Mutating a minibinder against NusA

Our target was the transcription elongation factor NusA: MQFLIKIGYLIPFIVVRKDPDKNAYLVHISGTDLFALLPKTHAAQDYKIGDSGWAAVFQVKGATIFLSQKSPQYIRKILEYFFRDILTNYGLQIKKVAIFQNLFKILIKTDRQYTNKELNEIFHAYIKNSDEIKKYFPEGKFVFVRYKPDIEDLIASLLVFEEKISRVIYFRSLGQATVYTENGSVGILVGEKGKNLITAKKILQSLVGNIDIEIKSSQGGT

We started from this minibinder: MEELLRKMKELMREMSEKFPNFEDLSPEEFEQLDKYNKKFKKLFKQLAKEAGDDFADIFISFFQNN

The predicted pose of the binder on its target:
Amino acid sequence: MQFLIKIGYLIPFIVVRKDPDKNAYLVHISGTDLFALLPKTHAAQDYKIGDSGWAAVFQVKGATIFLSQKSPQYIRKILEYFFRDILTNYGLQIKKVAIFQNLFKILIKTDRQYTNKELNEIFHAYIKNSDEIKKYFPEGKFVFVRYKPDIEDLIASLLVFEEKISRVIYFRSLGQATVYTENGSVGILVGEKGKNLITAKKILQSLVGNIDIEIKSSQGGT
Amino acid sequence: MEELLRKMKELMREMSEKFPNFEDLSPEEFEQLDKYNKKFKKLFKQLAKEAGDDFADIFISFFQNN
Repeated sequence: MQFLIKIGYLIPFIVVRKDPDKNAYLVHISGTDLFALLPKTHAAQDYKIGDSGWAAVFQVKGATIFLSQKSPQYIRKILEYFFRDILTNYGLQIKKVAIFQNLFKILIKTDRQYTNKELNEIFHAYIKNSDEIKKYFPEGKFVFVRYKPDIEDLIASLLVFEEKISRVIYFRSLGQATVYTENGSVGILVGEKGKNLITAKKILQSLVGNIDIEIKSSQGGT
Repeated sequence: MEELLRKMKELMREMSEKFPNFEDLSPEEFEQLDKYNKKFKKLFKQLAKEAGDDFADIFISFFQNN
């Protein structure tokens, strides 16, 4: 085989045919003599023959290459390429990505002292001026949060609005964290349809395993 | 049809020479590869119209001899 294909590679493809028996698209990996399967359950859209896109190598099983457009690895790789200039210029690294509905939560690792607010300002200024990001993610809403090594600080950061949080208590043996918020900010921290909390849980669980987050108002605790 | 396949093979050769693998693509490499993929897509759609139901078998057979 002339081309080396590894799990996690971002590859360009063109749809060659539909395979209803395998519930998949047979695709050509552009610039190679290789073909792959993109299962419909892993496809971001309903493709027609001749359509093109990008996908991550999800699995290699024997001679068969399987692709995904729904894995966090795919999303992370796409975003790493789109944001490469920002990541380099500001000394930032994408550590994890979580998606729920149209919300993309992106965990940023850095040695510099950026707040969640500053990170969002940096990235959104770039997104506003980029037609290509809107083309790939036309309905996507992006939120950026800073990685922190302390787990209670990390949980506060993952909820975006750290200033609304009075305390985080992590019960390691129970796999549970309780987040206390001031003056009726539970709704903001949970987010519309729970999006903020759900994406925070997804990132946290991908980093540290099975863990739950509960948000309580300290106002009610009197 | 033979003219389209020849153009597609030449474009594929150009792509493979510039992109010998997909490891750690730079932003410039990503943009260039995306442009090549769009060009290839245009020829691909023309071939699909000409080949009809046999398109997949014709395309796969033509490109498997690498």

Every structure and binding outcome here was computed rather than measured.

1. Carrying S26N, the complex was predicted to be about as stable as with the starting design. Ser26 sat in a binder loop with no lasting contact to the target, and asparagine, another small polar residue, found none either. Elsewhere, the binder's Gln64 settled against the target's Phe35, to no evident benefit. The starting design remained the best design so far.

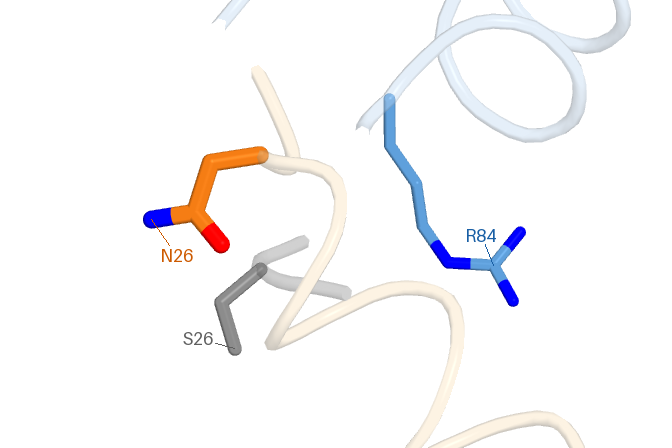
S26N near the target's Arg84, with the old side chain in gray, the new one in orange and the target in blue. These views use one predicted model apiece and draw its polar contacts as dashes; the discussion ignores those that don't recur across predictions.

2. When we made N66Y, predicted binding stayed put. Position 66 was the binder's last residue, in the tail beyond helix 3. Tyrosine offered a large ring that could have been buried against a partner, but like the asparagine before it, it never settled on the target. We kept Asn66.

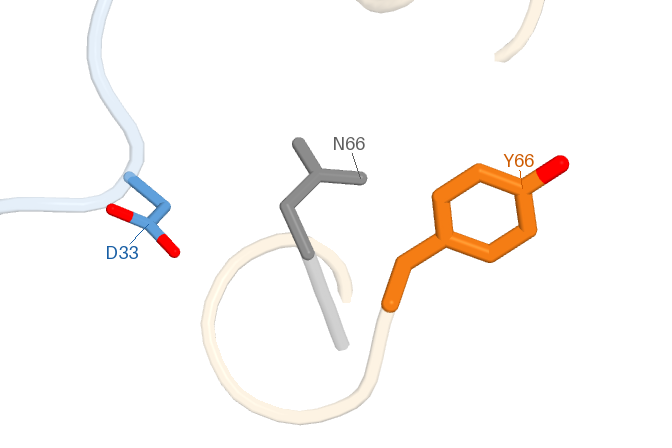
N66Y, shown with the target's Asp33.

3. Predicted affinity following D24I/D57M turned out far lower. The binder's Asp24, in a loop, had made no regular contact, while its Asp57, on helix 3, had formed a salt bridge with the target's Arg17. The mutant could not be placed reliably on the target, so we had no new contacts to read. Losing the salt bridge was a plausible cause, since methionine has no charge, but the hydrophobic residue in the loop may also have mattered. Both mutations were dropped.

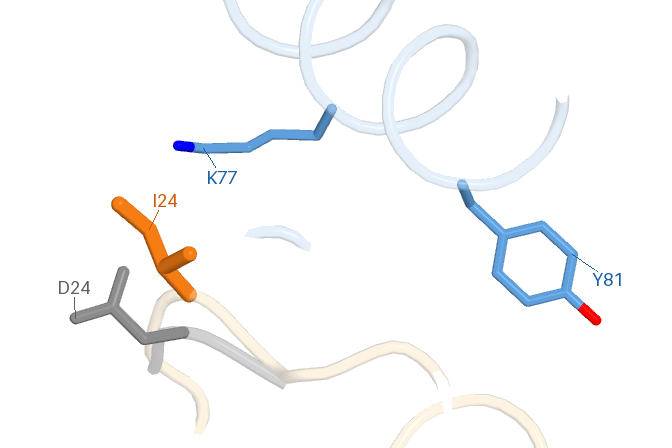
D24I, shown with the target's Lys77 and Tyr81.

4. With F30I/K41Q, the modelled complex appeared far more stable than with the best design so far. Both positions lay on the binder's helix 2. Phe30 had rested against the target's Leu10, Trp54 and Tyr81, and the smaller isoleucine kept those hydrophobic partners. Lys41 had simply leaned on the target's Ser52, whereas glutamine also hydrogen-bonded to that serine and to the backbone of the target's Gly50. The binder's Asn37 gained a hydrogen bond too, to the backbone of the target's Phe13. An amide can both donate and accept hydrogen bonds, which may have suited this polar patch, but we could not divide the credit between the mutations. Both were carried forward.

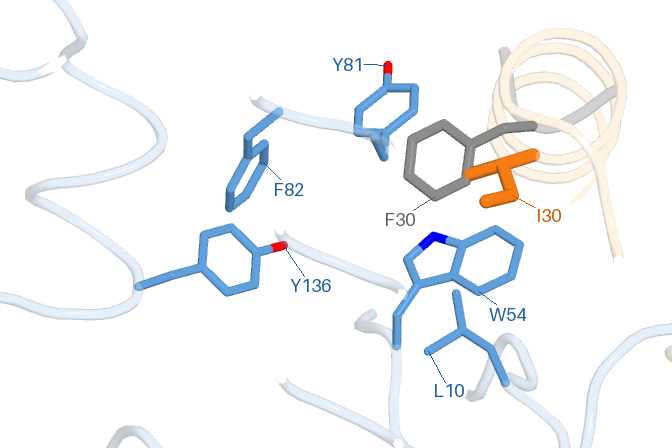
F30I, shown with the target's Leu10, Trp54, Tyr81, Phe82 and Tyr136.

5. When we added E31D, predicted binding went up. On helix 2, the binder's Glu31 had only grazed the target's Tyr81. Aspartate, with the same charge on a shorter side chain, packed against that tyrosine and hydrogen-bonded to it. The binder's Pro27 now reached the tyrosine as well, although its Ile30 lost touch with the target's Leu10. The shorter arm probably placed the carboxylate better for the tyrosine hydroxyl. E31D joined F30I/K41Q in the best design so far.

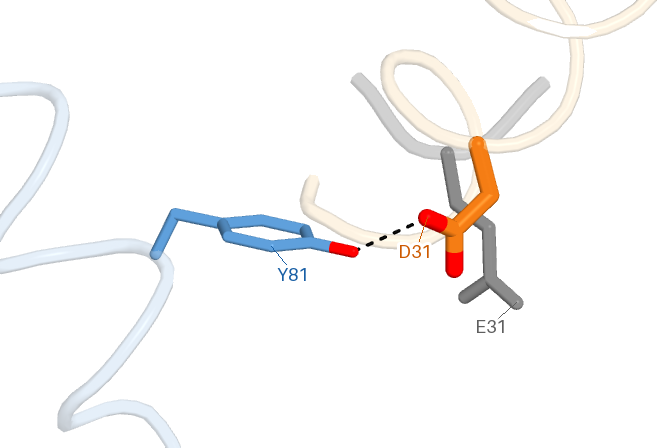
E31D, shown with the target's Tyr81.

6. Computed affinity following Q64W was essentially unchanged. In the best design so far, Gln64 on helix 3 lay against the target's Phe35. You might have expected tryptophan to stack on that ring, but it made no persistent contact at all. The glutamine's contact therefore seemed to contribute little, and we left the mutation behind.

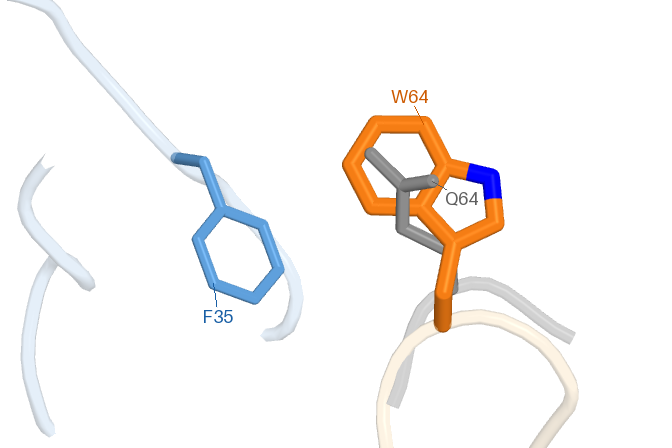
Q64W, shown with the target's Phe35.

7. Carrying Q41N, the complex was predicted to be far less stable. Asparagine kept the amide at this helix 2 position but shortened its reach by one carbon. The hydrogen bonds to the target's Gly50 backbone and Ser52 disappeared, leaving only glancing contact with those residues and the target's Ile14. The binder's Asn37 also lost its packing on the target's Pro12 and its bond to the Phe13 backbone, and the binder's Gln64 left the target's Phe35. Apparently the amide needed enough length to reach its partners, so Gln41 stayed.

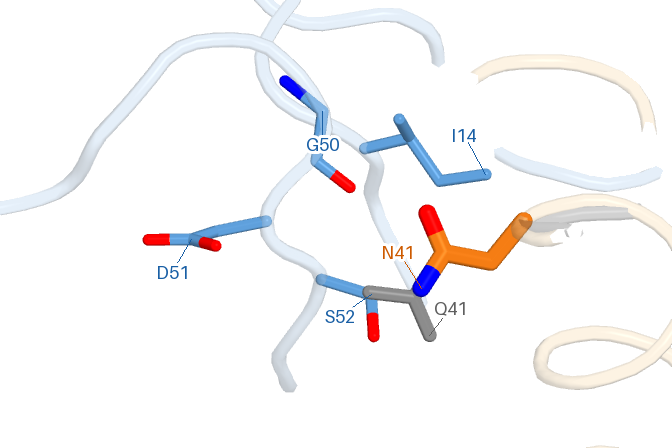
Q41N, shown with the target's Ile14, Gly50, Asp51 and Ser52.

8. When we made M12Q/I60V, modelled binding held roughly level. On helix 1, the binder's Met12 had packed against the target's Gly31 and Thr32. Glutamine kept that packing and added hydrogen bonds to the target's His28 and Asp33, and the binder's Lys9 formed a salt bridge with the same aspartate. On helix 3, trimming Ile60 to valine preserved contact with the target's Phe35 but gave up its Val16. Gain and loss may have cancelled, or both may have been small. Neither mutation was kept.

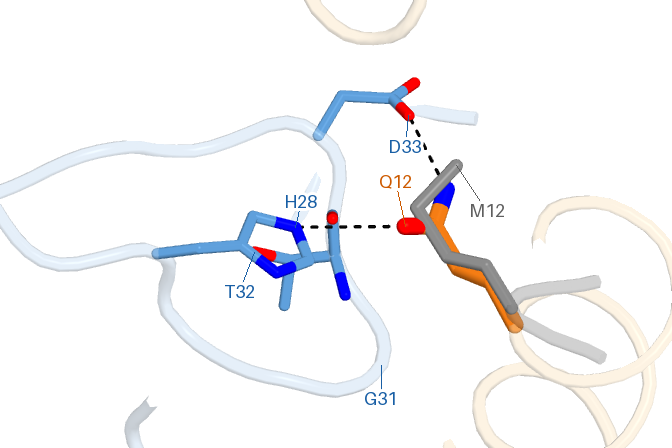
M12Q, shown with the target's His28, Gly31, Thr32 and Asp33.

9. Predicted affinity after P27E/F44L came out far lower. At the start of helix 2, the binder's Pro27 had rested on the target's Tyr81 and Arg84, and further along, its Phe44 had covered the target's Ile14, Val16 and Gly50. No trustworthy bound arrangement emerged for the mutant. Trading a rigid proline for a flexible, charged residue could have done the damage, as could putting a short, branched leucine on the hydrophobic patch. We discarded both.

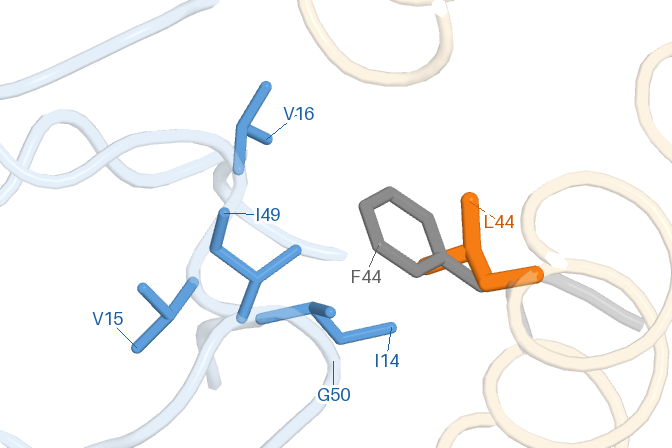
F44L, shown with the target's Ile14, Val15, Val16, Ile49 and Gly50.

10. With E23D/K45Q, the computed complex appeared about as stable as before. In the binder's loop, Glu23 had hydrogen-bonded to the target's Tyr9 and packed against it, and aspartate kept only the packing. On helix 2, Lys45 had just brushed the target's Gly50, whereas glutamine hydrogen-bonded to its backbone. The binder's Leu25 also met the target's Trp54. This looked like an even trade, and the pair was not adopted.

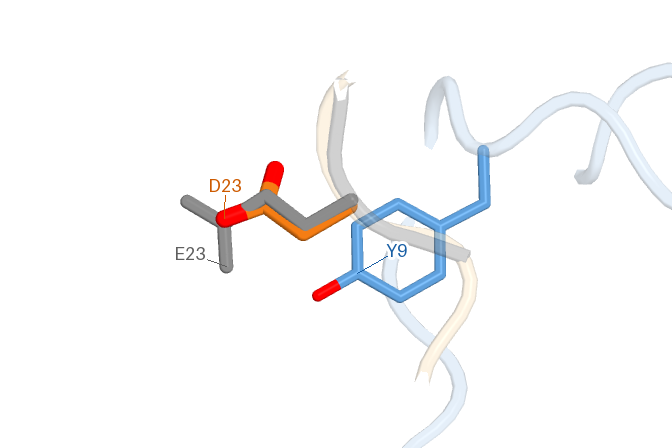
E23D, shown with the target's Tyr9.

11. When we made F44M, predicted binding hardly moved. Methionine on helix 2 held on to the target's Ile14 but lost the ring's contacts with its Val16 and Gly50. The binder's Gln41 switched its backbone hydrogen bond from the target's Gly50 to Ser52 and packed against the target's Asp51, which also formed a salt bridge with the binder's Lys45. So a ring did not seem essential here, perhaps because flexible methionine still supplied some hydrophobic cover while its neighbours adjusted. We retained Phe44.

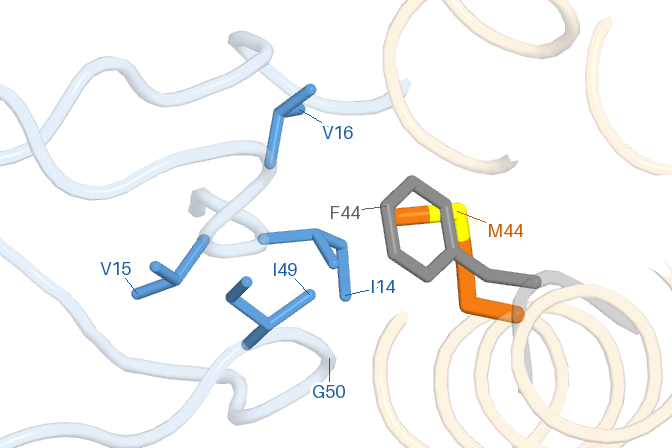
F44M, shown with the target's Ile14, Val15, Val16, Ile49 and Gly50.

12. Expected affinity following S16W/N21D turned out much the same. Ser16, on the binder's helix 1, had scarcely reached the target's Gly31, while tryptophan spread across the target's Met1, Gln2, Phe3, Thr32 and Asp33. In the binder's loop, Asn21 had skimmed the target's Phe3, and aspartate skimmed both that residue and the target's Tyr9. The contacts did not explain why the added packing brought no gain. Both mutations were set aside.

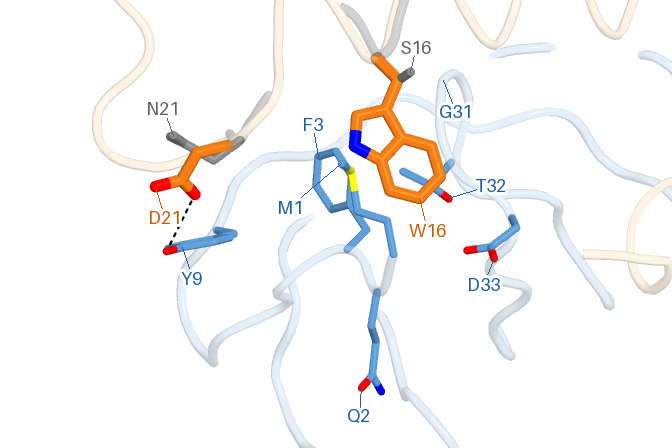
S16W/N21D, shown with the target's Met1, Gln2, Phe3, Tyr9, Gly31, Thr32 and Asp33.

13. Carrying M12Q/Q64R, the modelled complex appeared about as stable as with the best design so far. On helix 1, Gln12 again kept methionine's packing and hydrogen-bonded to the target's His28 and Asp33, this time adding the Thr32 backbone. The salt bridge from the binder's Lys9 returned. On helix 3, Arg64 lay against the target's Phe35, as glutamine had. These polar bonds again brought no net gain, possibly because they only repaid the cost of shedding water. Neither mutation went forward.

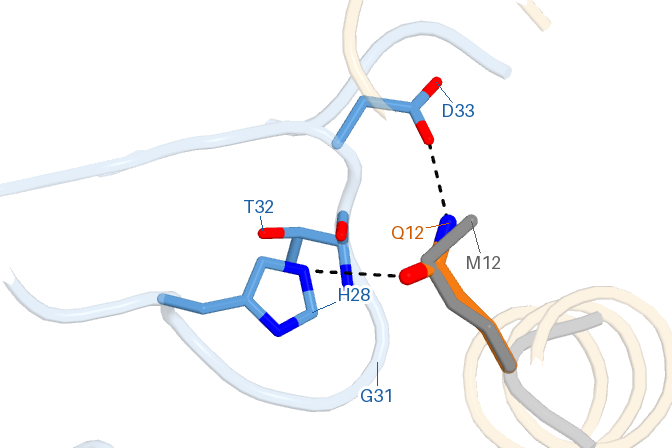
M12Q, shown with the target's His28, Gly31, Thr32 and Asp33.

14. When we made D31M/F63Q, predicted binding went down. On helix 2, methionine still packed against the target's Tyr81 but lost aspartate's hydrogen bond. On helix 3, Phe63 had only grazed the target's Asp33 and Phe35, whereas glutamine packed against that phenylalanine and hydrogen-bonded to the target's His28 and Thr32 backbone. The binder's Ile30 regained the target's Leu10, but the binder's Met12, Pro27 and Gln64 lost the target's Thr32, Tyr81 and Phe35, respectively. A looser hold on the tyrosine was a reasonable suspect, given E31D, although F63Q could have contributed. We rejected the pair.

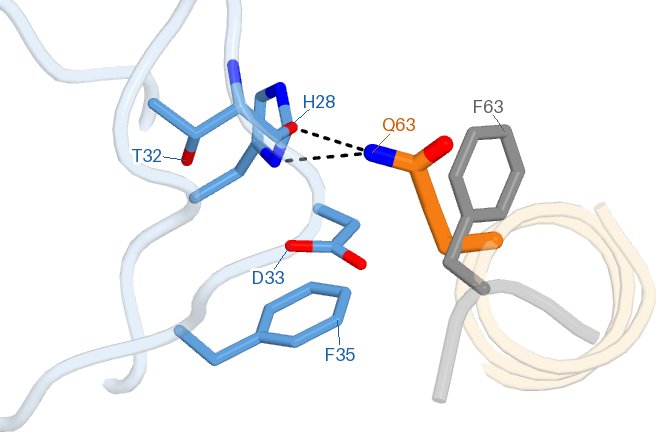
F63Q, shown with the target's His28, Thr32, Asp33 and Phe35.

15. Computed affinity following P27V turned out lower. At the start of the binder's helix 2, valine kept proline's contact with the target's Arg84 but lost the one with its Tyr81. Proline often suits the first turn of a helix, so it may have both steadied the backbone and offered its ring to the tyrosine. We kept Pro27.

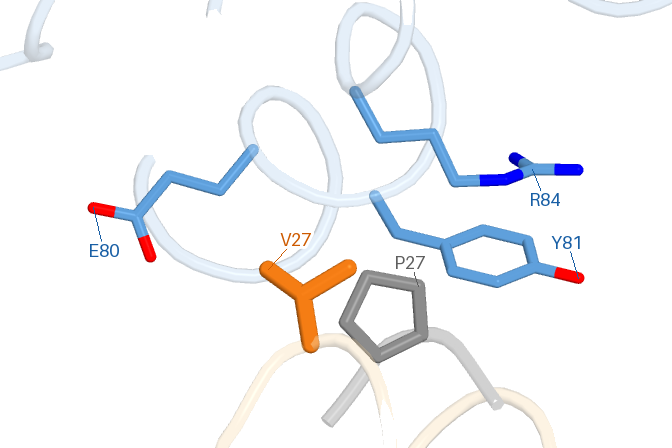
P27V, shown with the target's Glu80, Tyr81 and Arg84.

The best design overall carried F30I/E31D/K41Q. Its interface was modelled with confidence, and it was predicted to bind far better than the starting design.

Its sequence was: MEELLRKMKELMREMSEKFPNFEDLSPEEIDQLDKYNKKFQKLFKQLAKEAGDDFADIFISFFQNN

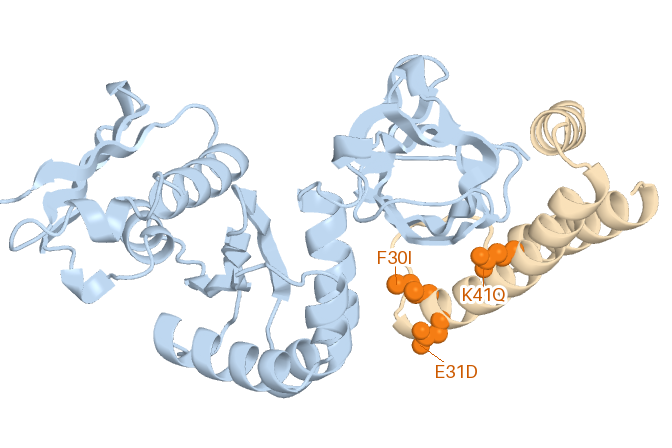
The whole final complex, with the target in pale blue, the binder in pale orange and the side chains changed by F30I/E31D/K41Q as orange spheres.

So what did NusA want from a binder? The clearest preferences lay along the binder's helix 2. The predictions favored glutamine at 41, long enough to hydrogen-bond around the target's Gly50 and Ser52, and proline at 27 with aspartate at 31, both engaging the target's Tyr81. They favored hydrophobic isoleucine at 30, against the target's Trp54 and Tyr81, though that mutation was never separated from K41Q. At 44, either phenylalanine or methionine served over the target's Ile14.

Around these positions, the binder's Phe22, Leu33, Phe40 and Phe59 supplied hydrophobic packing, and its Asp34 and Asn37 supplied hydrogen bonds, although none was tested by mutation. Its Asp57 offered a negative charge to the target's Arg17.

The predictions argued against shortening the binder's Gln41 or replacing its Pro27 with valine, and against D24I/D57M, P27E/F44L and D31M/F63Q as pairs. They were indifferent to mutants that added contacts from helix 1 or enlarged residues 64 and 66. What they favored was a side chain of suitable length and chemistry where helix 2 already met the target.